The binder covers a largely helical face of a PqqD family protein from Allobranchiibius, together with a neighbouring strand and loop. This surface combines hydrophobic side chains with serines and a run of charged residues. The binder is a nanobody (VHH) of 116 residues.

Target sequence: MQPAYVVPDGVAWVVDEDGGPHGPAVYLTRVRAGLPIALEGPAAQIWDAARSMPEDEITAEVALATGQTPDTVRDSVESFLRELLRRGLLQVREPDQGAVDG

Starting nanobody: EVQLVESGGGLVQAGGSLRLSCAASGSISRISTMGWYRQAPGKQRVVVASITPAGFILYSNSVKGRFTISRDNAKNTVYLQMNSLKPEDTAVYYCWLLLKSDDEYWGQGTQVTVSS

The predicted pose of the binder on its target:
Amino acid sequence: MQPAYVVPDGVAWVVDEDGGPHGPAVYLTRVRAGLPIALEGPAAQIWDAARSMPEDEITAEVALATGQTPDTVRDSVESFLRELLRRGLLQVREPDQGAVDG
Amino acid sequence: EVQLVESGGGLVQAGGSLRLSCAASGSISRISTMGWYRQAPGKQRVVVASITPAGFILYSNSVKGRFTISRDNAKNTVYLQMNSLKPEDTAVYYCWLLLKSDDEYWGQGTQVTVSS
Repeated sequence: MQPAYVVPDGVAWVVDEDGGPHGPAVYLTRVRAGLPIALEGPAAQIWDAARSMPEDEITAEVALATGQTPDTVRDSVESFLRELLRRGLLQVREPDQGAVDG
Repeated sequence: EVQLVESGGGLVQAGGSLRLSCAASGSISRISTMGWYRQAPGKQRVVVASITPAGFILYSNSVKGRFTISRDNAKNTVYLQMNSLKPEDTAVYYCWLLLKSDDEYWGQGTQVTVSS
């Protein structure tokens, strides 16, 4: 199964495993835009799940990681992914990109 | 149609605190994300913080640890608690609302001025 999202060219990120009181953090920036942002806790979990698994698994993984039900978090997961797309920090994987064919 | 009413701006000395609030009203069927942007003189409008209905938060790295965003879903209101204010935080702060339809709305802006 291929991940639902990919990181666009021109986006840099780093995971800080010791990130702070909310667990690991992800720091992101568009290389040309230069405004760094921080994702903590549930937001960092969405970033990781989106790049790791198919669309229909993301909400369930975030719910599990945060100790919440999928129904509780579904709207927020969808909204946050849309926000990352709008900011150019994620990109939807195209169906025929050949990710498995090297 | 959606209306945003901002409050809480003003003049404060460096190291001080301010709390912004923004209430959304009108035809608000499905709010996705609420947040704050700011625009300093001669600069682009940039994100400060955003928060989803379940409390998933993004901060600009420059305010992480000093500012706290929160929301009251029942009142469709978003708040920004700004602590340890610095002169570089001086800007017009805009409330921002994103609907599930991807329509976005902006407040009129409130001036925050941090003197040294």

All structures and outcomes described here come from computation, and none is an experimental measurement. Residues are numbered sequentially along each chain, without an antibody numbering scheme. Replacements are always in the binder, and each variant is built on and compared with the baseline, the best design up to that point.

## Variant 1: positions 50, 52 and 57

With glycine in place of Ser50, aspartate in place of Thr52 and proline in place of Ile57, all in CDR2, the nanobody is predicted to bind far more weakly. No reliable pose emerges. In the baseline, Ser50 hydrogen-bonds to the target's Glu83, while Thr52 bonds to its Ser76 and rests against Phe80. A lost hydroxyl, a charge beside an aromatic ring and a proline-constrained backbone could each contribute.

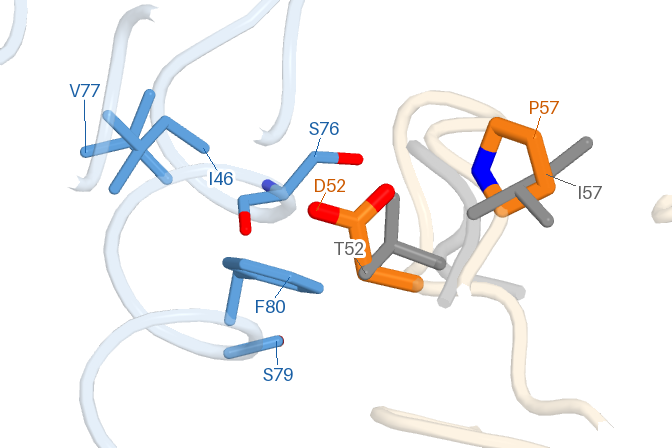
Aspartate 52 and proline 57, overlaid on the earlier pose near target Ser76 and Phe80, with old side chains gray, new ones orange and target residues blue. Each close-up shows one of several predicted models, with close polar atoms joined by dashes; the description keeps to bonds found in a majority of the models.

## Variant 2: position 56

Tryptophan in place of Phe56 is expected to hurt severely. The CDR2 phenylalanine lies in a mostly hydrophobic pocket formed by the target's Pro42, Ile46, Val62, Val73, Ser76 and Val77. The variant cannot be placed with confidence, which suggests that the double ring is too bulky for this pocket.

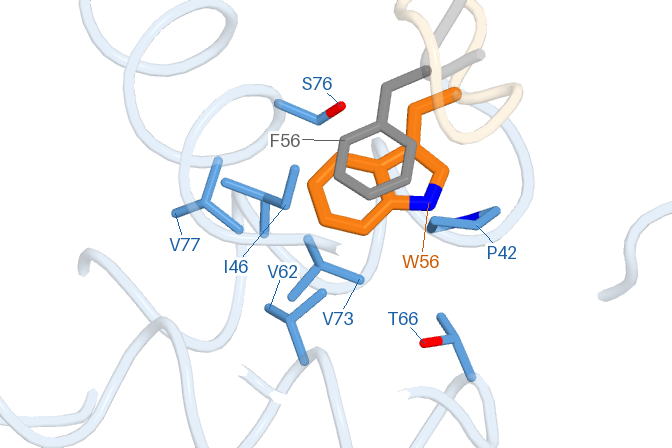
Tryptophan in place of Phe56, with target Pro42, Ile46, Val62 and Val77.

## Variant 3: positions 52, 53 and 54

Valine in place of Thr52, serine in place of Pro53 and leucine in place of Ala54 give a design predicted to bind more tightly. It becomes the baseline.

Val52 gives up the hydrogen bond to the target's Ser76 but packs against Ser76, Ser79 and Phe80. Ser53 supplies a new bond to Ser76, and Leu54 keeps its backbone bond there while reaching Thr72 and Val73. The binder's Phe56 trades target Val62 and Val73 for Phe80, and its Lys64 and Lys100 gain hydrogen bonds to the Gly19 backbone and Ser79, respectively. Broader nonpolar coverage of the helix may explain the gain, though this variant cannot apportion the credit.

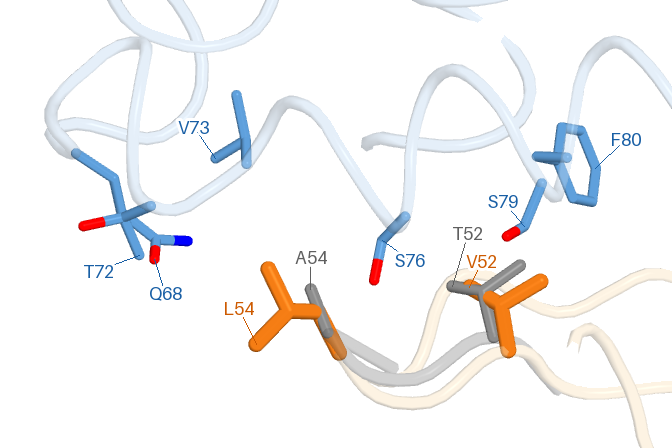
Valine 52 and leucine 54, with target Thr72, Val73, Ser76, Ser79 and Phe80.

## Variant 4: positions 33, 98 and 99

Predicted binding is much weaker with alanine in place of Thr33 in CDR1, and isoleucine in place of Leu98 and tyrosine in place of Leu99 in CDR3. Of the original residues, only Leu98 makes substantial contact, against the target's Arg86. The variant has no dependable pose, so the responsible change remains unidentified.

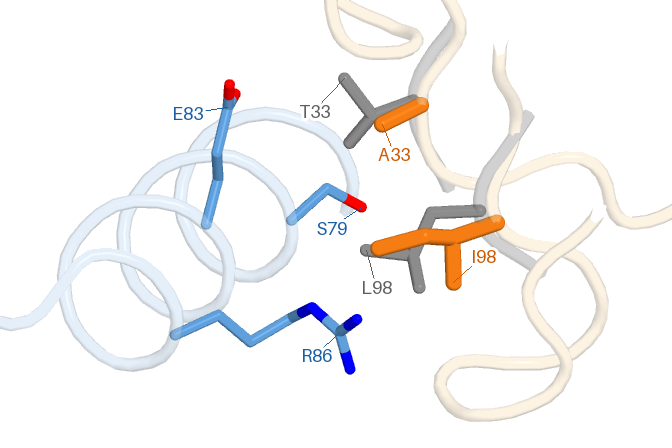
Isoleucine 98 and alanine 33, overlaid on the earlier pose near target Ser79, Glu83 and Arg86.

## Variant 5: positions 53 and 100

Histidine in place of Ser53 and proline in place of Lys100 leave predicted binding essentially unchanged. His53 drops the hydrogen bond to the target's Ser76, and Pro100 loses the salt bridge to Asp75 and the bonds to Ser79 and Arg82. The binder's Ile31 now lies against Asp75. Either that compensates, or the lost polar contacts contribute little. The baseline is retained.

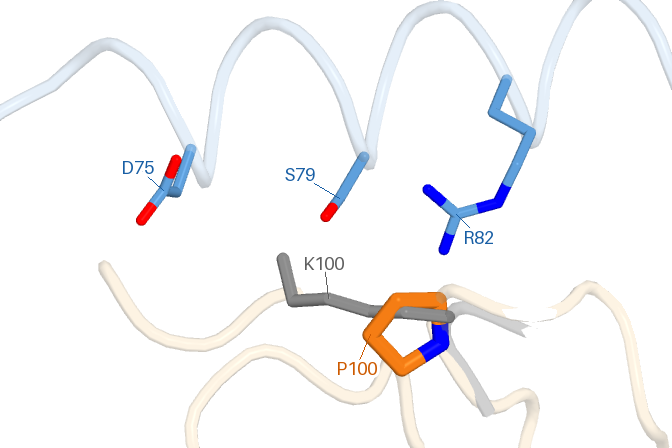
Proline in place of Lys100, with target Asp75, Ser79 and Arg82.

## Variant 6: positions 57 and 96

Arginine in place of Ile57, combined with lysine in place of Trp96, is expected to hurt. Position 57 only grazes the target with either side chain. Lys96, in CDR3, brings a positive charge close to the target's Arg86. That repulsion plausibly outweighs the links that the binder's Leu99 and Asp102 gain to Arg82, although neither replacement is tested alone.

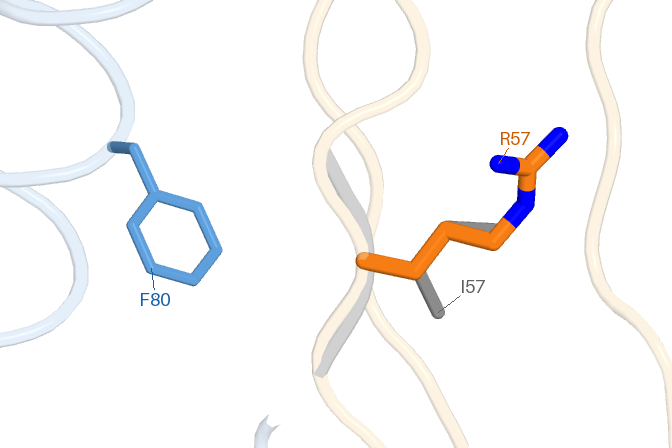
Arginine in place of Ile57, with target Phe80.

## Variant 7: positions 32, 56 and 58

A variant with phenylalanine in place of Ser32, tryptophan in place of Phe56 and tyrosine in place of Leu58 is predicted to bind far more weakly. It finds no credible pose. Phe32 cannot make the serine's hydrogen bond to the target's Ser79, and Tyr58 needs more room than the leucine lying against Ile37, Leu39 and Phe80. Given variant 2, Trp56 alone could account for the result.

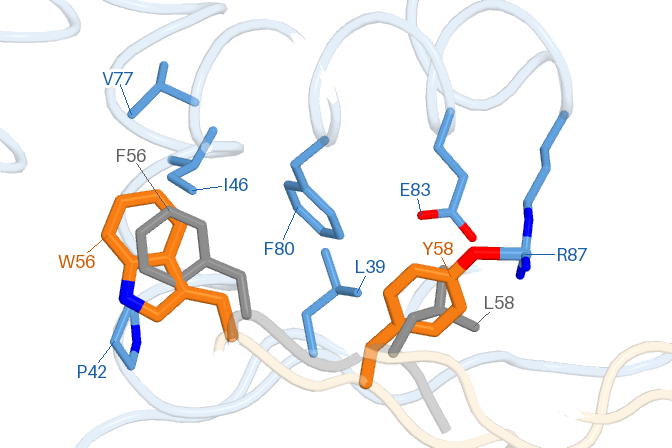
Tryptophan 56 and tyrosine 58, with target Leu39, Pro42, Ile46 and Phe80.

## Variant 8: positions 56 and 57

Tyrosine in place of Phe56 and threonine in place of Ile57 are together expected to help, and both are carried forward. Tyr56 stays against the target's Pro42, Ile46, Ser76 and Val77 but no longer packs with Phe80. Thr57 remains peripheral, and the binder's Asp102 gains a salt bridge to Arg82. The pocket apparently accepts a single ring bearing a hydroxyl, but the contacts do not clearly explain the improvement.

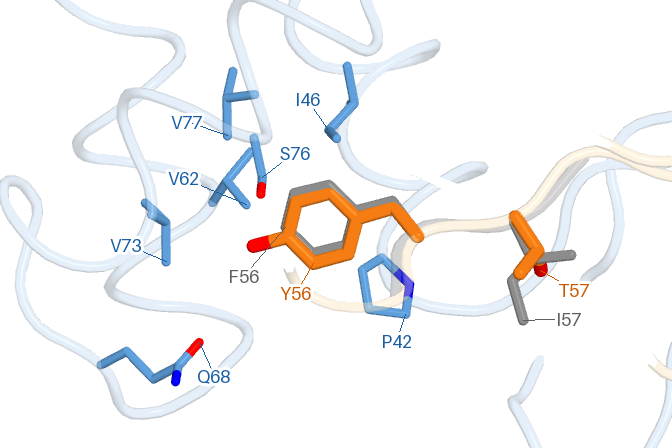
Tyrosine 56 and threonine 57, with target Pro42, Ile46, Ser76 and Val77.

## Variant 9: positions 30, 101 and 102

Leucine in place of Arg30, histidine in place of Ser101 and glutamate in place of Asp102 cause a large drop in predicted binding. The complex can no longer be modelled with confidence. In the baseline, Arg30 has no stable contact and Ser101 only a marginal one, whereas Asp102 pairs with the target's Arg82 and Arg86. Glutamate preserves that charge, so the cause is not obvious.

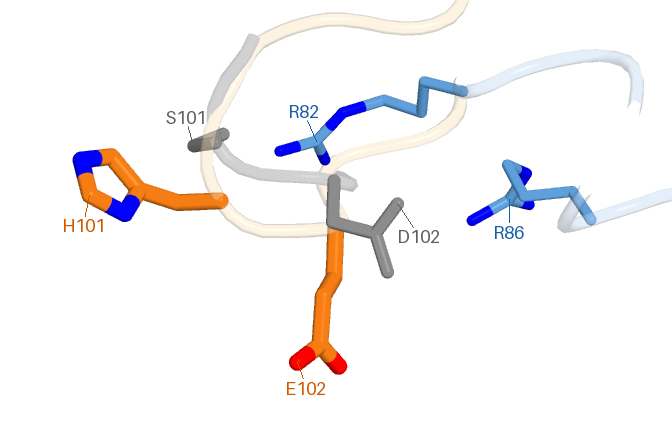
Glutamate 102 and histidine 101, overlaid on the earlier pose near target Arg82 and Arg86.

## Variant 10: positions 33 and 58

With isoleucine in place of both Thr33 and Leu58, the design is predicted to bind much more weakly. Ile33 presses on the target's Ser79 and Glu83, and Ile58 adds Glu83 to the leucine's hydrophobic partners. The binder's Tyr56 meanwhile loses target Val77. The added contact may be a liability, since it crowds a carboxylate with nonpolar groups.

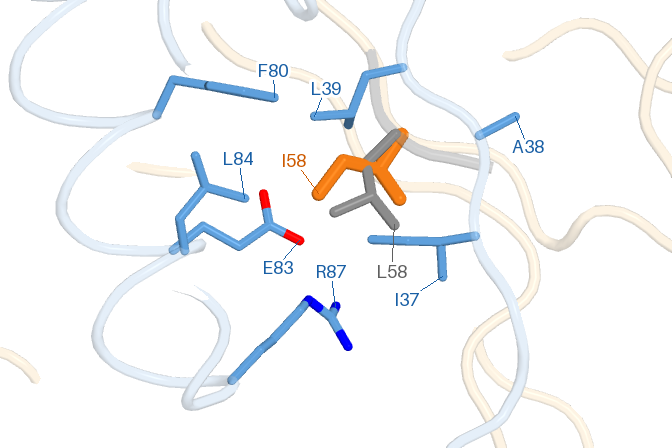
Isoleucine in place of Leu58, with target Ile37, Leu39, Phe80 and Glu83.

## Variant 11: positions 33 and 59

Proline in place of Thr33 and histidine in place of Tyr59 are expected to hurt greatly, and leave no trustworthy pose. Tyr59 binds the target's Ala38 backbone to backbone, which histidine could in principle also do. Proline may distort the end of CDR1, but the two effects are not separated.

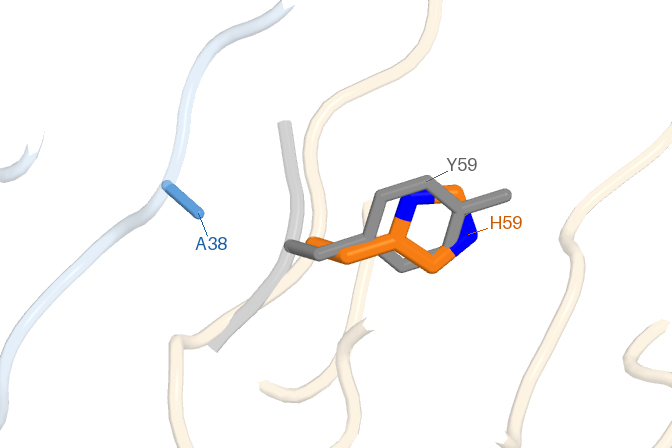
Histidine in place of Tyr59, overlaid on the earlier pose near target Ala38.

## Variant 12: positions 30 and 102

Asparagine in place of Arg30 and glutamate in place of Asp102 make no appreciable difference to predicted binding, and neither is kept. Position 30 still has no stable contact. Glu102 lies against the target's Arg82 without either of the aspartate's salt bridges, and Arg82 exchanges a hydrogen bond with the binder's Lys100 for one with Ser32. Those bridges therefore seem dispensable, and the loss in variant 9 more likely involves Leu30 or His101.

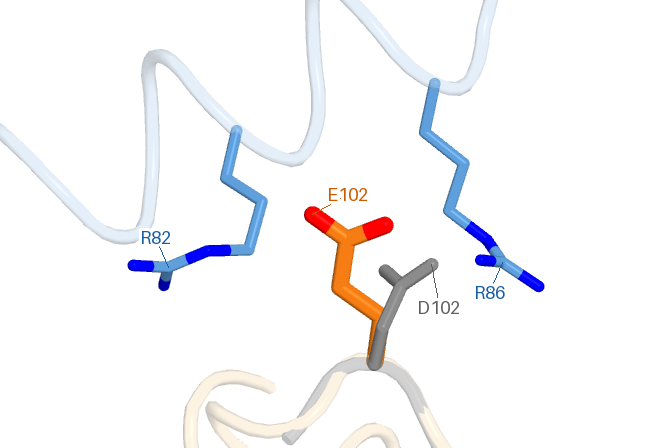
Glutamate in place of Asp102, with target Arg82 and Arg86.

## Variant 13: position 98

Tryptophan in place of Leu98 is predicted to tighten binding, giving a new baseline. Where leucine meets only the target's Arg86, the indole spreads across Arg82, Glu83 and Arg86. A broad aromatic face suits the long side chains and flat guanidinium groups of arginines, which probably underlies the gain. The binder's Ser32 also acquires a hydrogen bond to Arg82, while its Asp102 loses the bridge to Arg86.

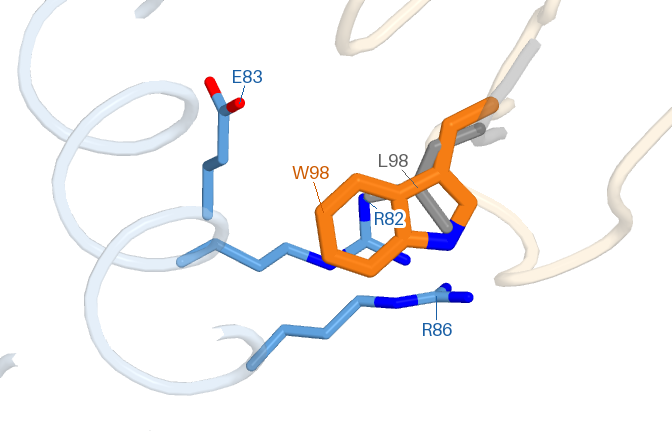
Tryptophan in place of Leu98, with target Arg82, Glu83 and Arg86.

## Variant 14: positions 54, 98 and 99

Tyrosine in place of Leu54, tyrosine in place of Trp98 and phenylalanine in place of Leu99 sharply weaken predicted binding. No convincing pose results. Tyr54 may be too large where leucine fits against the target's Thr72, Val73 and Ser76, and Tyr98 offers the arginines a smaller ring. Leu99 bonds to Arg82 through its backbone, so the effect of its side chain is unclear.

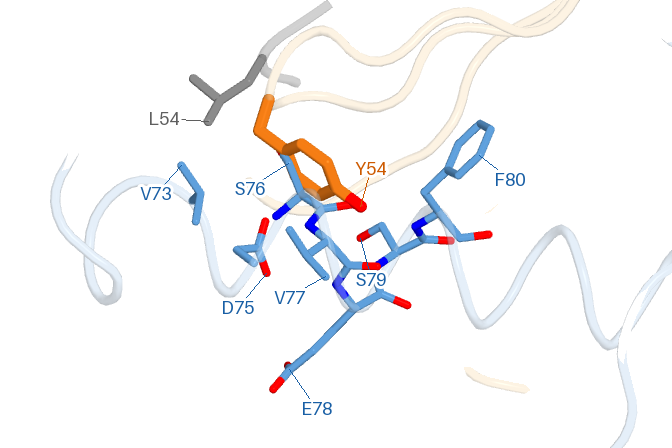
Tyrosine in place of Leu54, overlaid on the earlier pose near target Val73 and Ser76.

## Variant 15: positions 59, 100 and 102

The combination of phenylalanine in place of Tyr59, arginine in place of Lys100 and valine in place of Asp102 is expected to hurt badly. Its placement on the target is uncertain. Valine removes the negative charge paired with the target's Arg82, while the other replacements are conservative. Since variants 5 and 12 tolerate losing the salt bridges at 100 and 102, those contacts alone are an unlikely explanation.

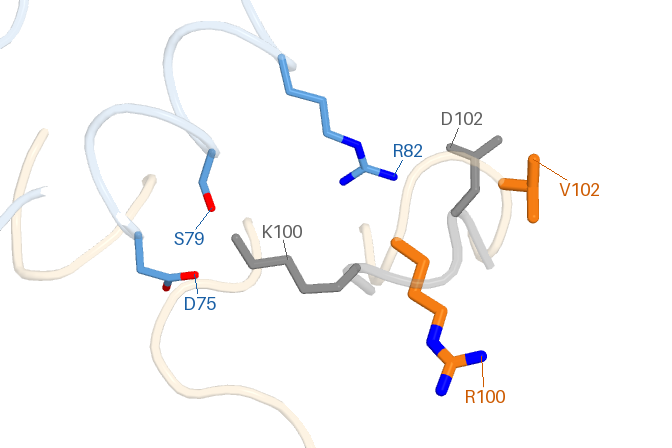
Arginine 100 and valine 102, overlaid on the earlier pose near target Asp75, Ser79 and Arg82.

## Variant 16: positions 32, 33 and 104

Binding is predicted to be far weaker with asparagine in place of Ser32, histidine in place of Thr33 and glutamine in place of Glu104. A well-defined pose is again lacking. The larger CDR1 residues may crowd the spot where Ser32 bonds to the target's Ser79 and Arg82, and neutral Gln104 cannot keep the salt bridge to Arg86.

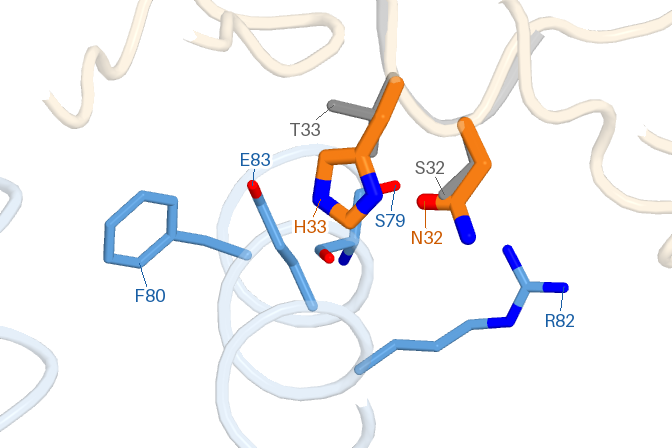
Asparagine 32 and histidine 33, overlaid on the earlier pose near target Ser79, Arg82 and Glu83.

## Variant 17: position 52

With threonine in place of Val52, the nanobody is predicted to bind more weakly. This reversal isolates one replacement from variant 3. Thr52 and the binder's Ser53 both gain hydrogen bonds to the target's Ser76, but position 52 stops packing against Ser79, and the binder's Lys100 loses its bond to that serine. The two side chains are similar in shape, so this site beside Phe80 appears to favor a methyl over a hydroxyl.

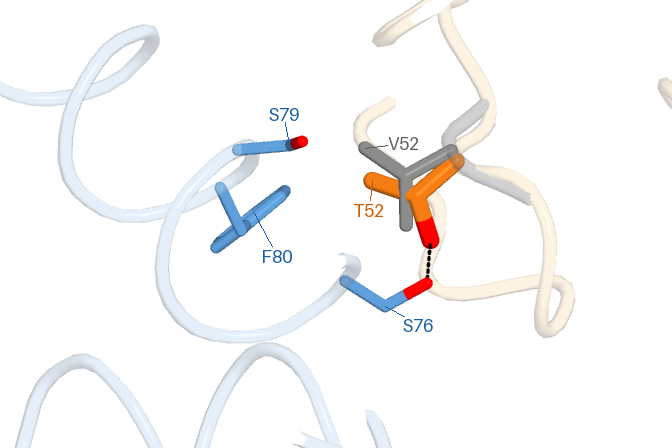
Threonine in place of Val52, with target Ser76, Ser79 and Phe80.

## Variant 18: positions 33, 52 and 98

Serine in place of Thr33, threonine in place of Val52 and tyrosine in place of Trp98 are expected to hurt severely. No reliable pose is found. Thr52 is already unfavorable alone, and the further loss may come from reduced coverage of the target's Arg82, Glu83 and Arg86, or from altering the lightly contacting Thr33.

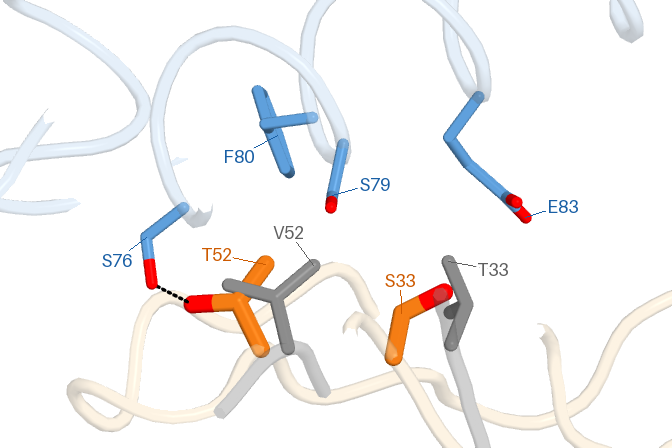
Threonine 52 and serine 33, overlaid on the earlier pose near target Ser76, Ser79, Phe80 and Glu83.

## Variant 19: position 58

Phenylalanine in place of Leu58 is predicted to weaken binding greatly. Leucine nestles among the target's Ile37, Leu39 and Phe80, whereas the variant has no dependable pose. Both side chains are hydrophobic, so the size and rigidity of the ring are the likely problem.

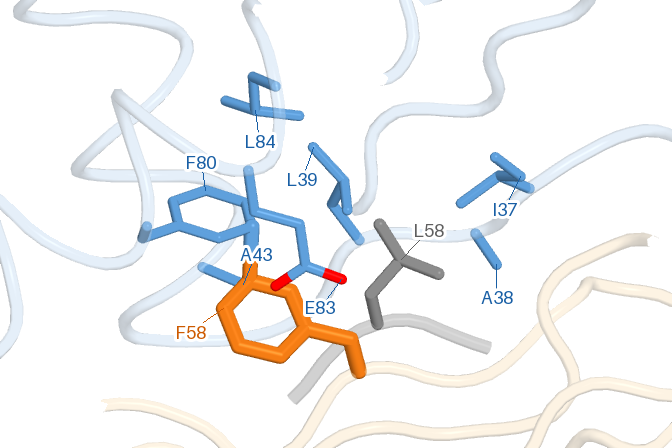
Phenylalanine in place of Leu58, with target Ile37, Leu39 and Phe80.

## Final design and target preferences

The best design is variant 13, which carries Val52, Ser53, Leu54, Tyr56, Thr57 and Trp98. Its interface is modelled with confidence, and it is predicted to bind far more tightly than the starting nanobody.

Final sequence: EVQLVESGGGLVQAGGSLRLSCAASGSISRISTMGWYRQAPGKQRVVVASIVSLGYTLYSNSVKGRFTISRDNAKNTVYLQMNSLKPEDTAVYYCWLWLKSDDEYWGQGTQVTVSS

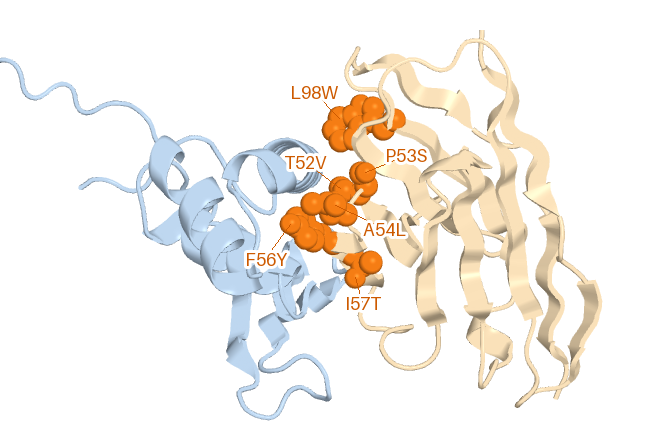
The final complex, with the target pale blue, the binder pale orange and side chains that differ from the start as orange spheres.

The predictions favor closely fitted, mainly nonpolar side chains in CDR2: valine at 52 beside the target's Phe80, a single aromatic ring at 56 against Pro42, Ile46 and Val77, and leucine at 58 against Ile37 and Leu39. Leucine at 54 and tyrosine at 56 are supported only in combination with other replacements. In CDR3, tryptophan is favored at 98, across the target's Arg82, Glu83 and Arg86.

Around this core, the binder's Ser32 bonds to target Ser79 and Arg82, Ser50 to Glu83, and Glu104 to Arg86. The backbones of binder Tyr59 and Asn61 pair with target Ala38 and Pro36, and framework Tyr37 and Lys64 engage Arg87 and Glu40. These contacts persist but are not tested individually, while the salt bridges at binder positions 100 and 102 appear negotiable.

The predictions argue against tryptophan at 56, an aromatic ring at 58, threonine at 52 and, less certainly, a positive charge near the target's Arg86. Every variant that alters Thr33 fares much worse, though always alongside other replacements, so keeping it is the cautious choice.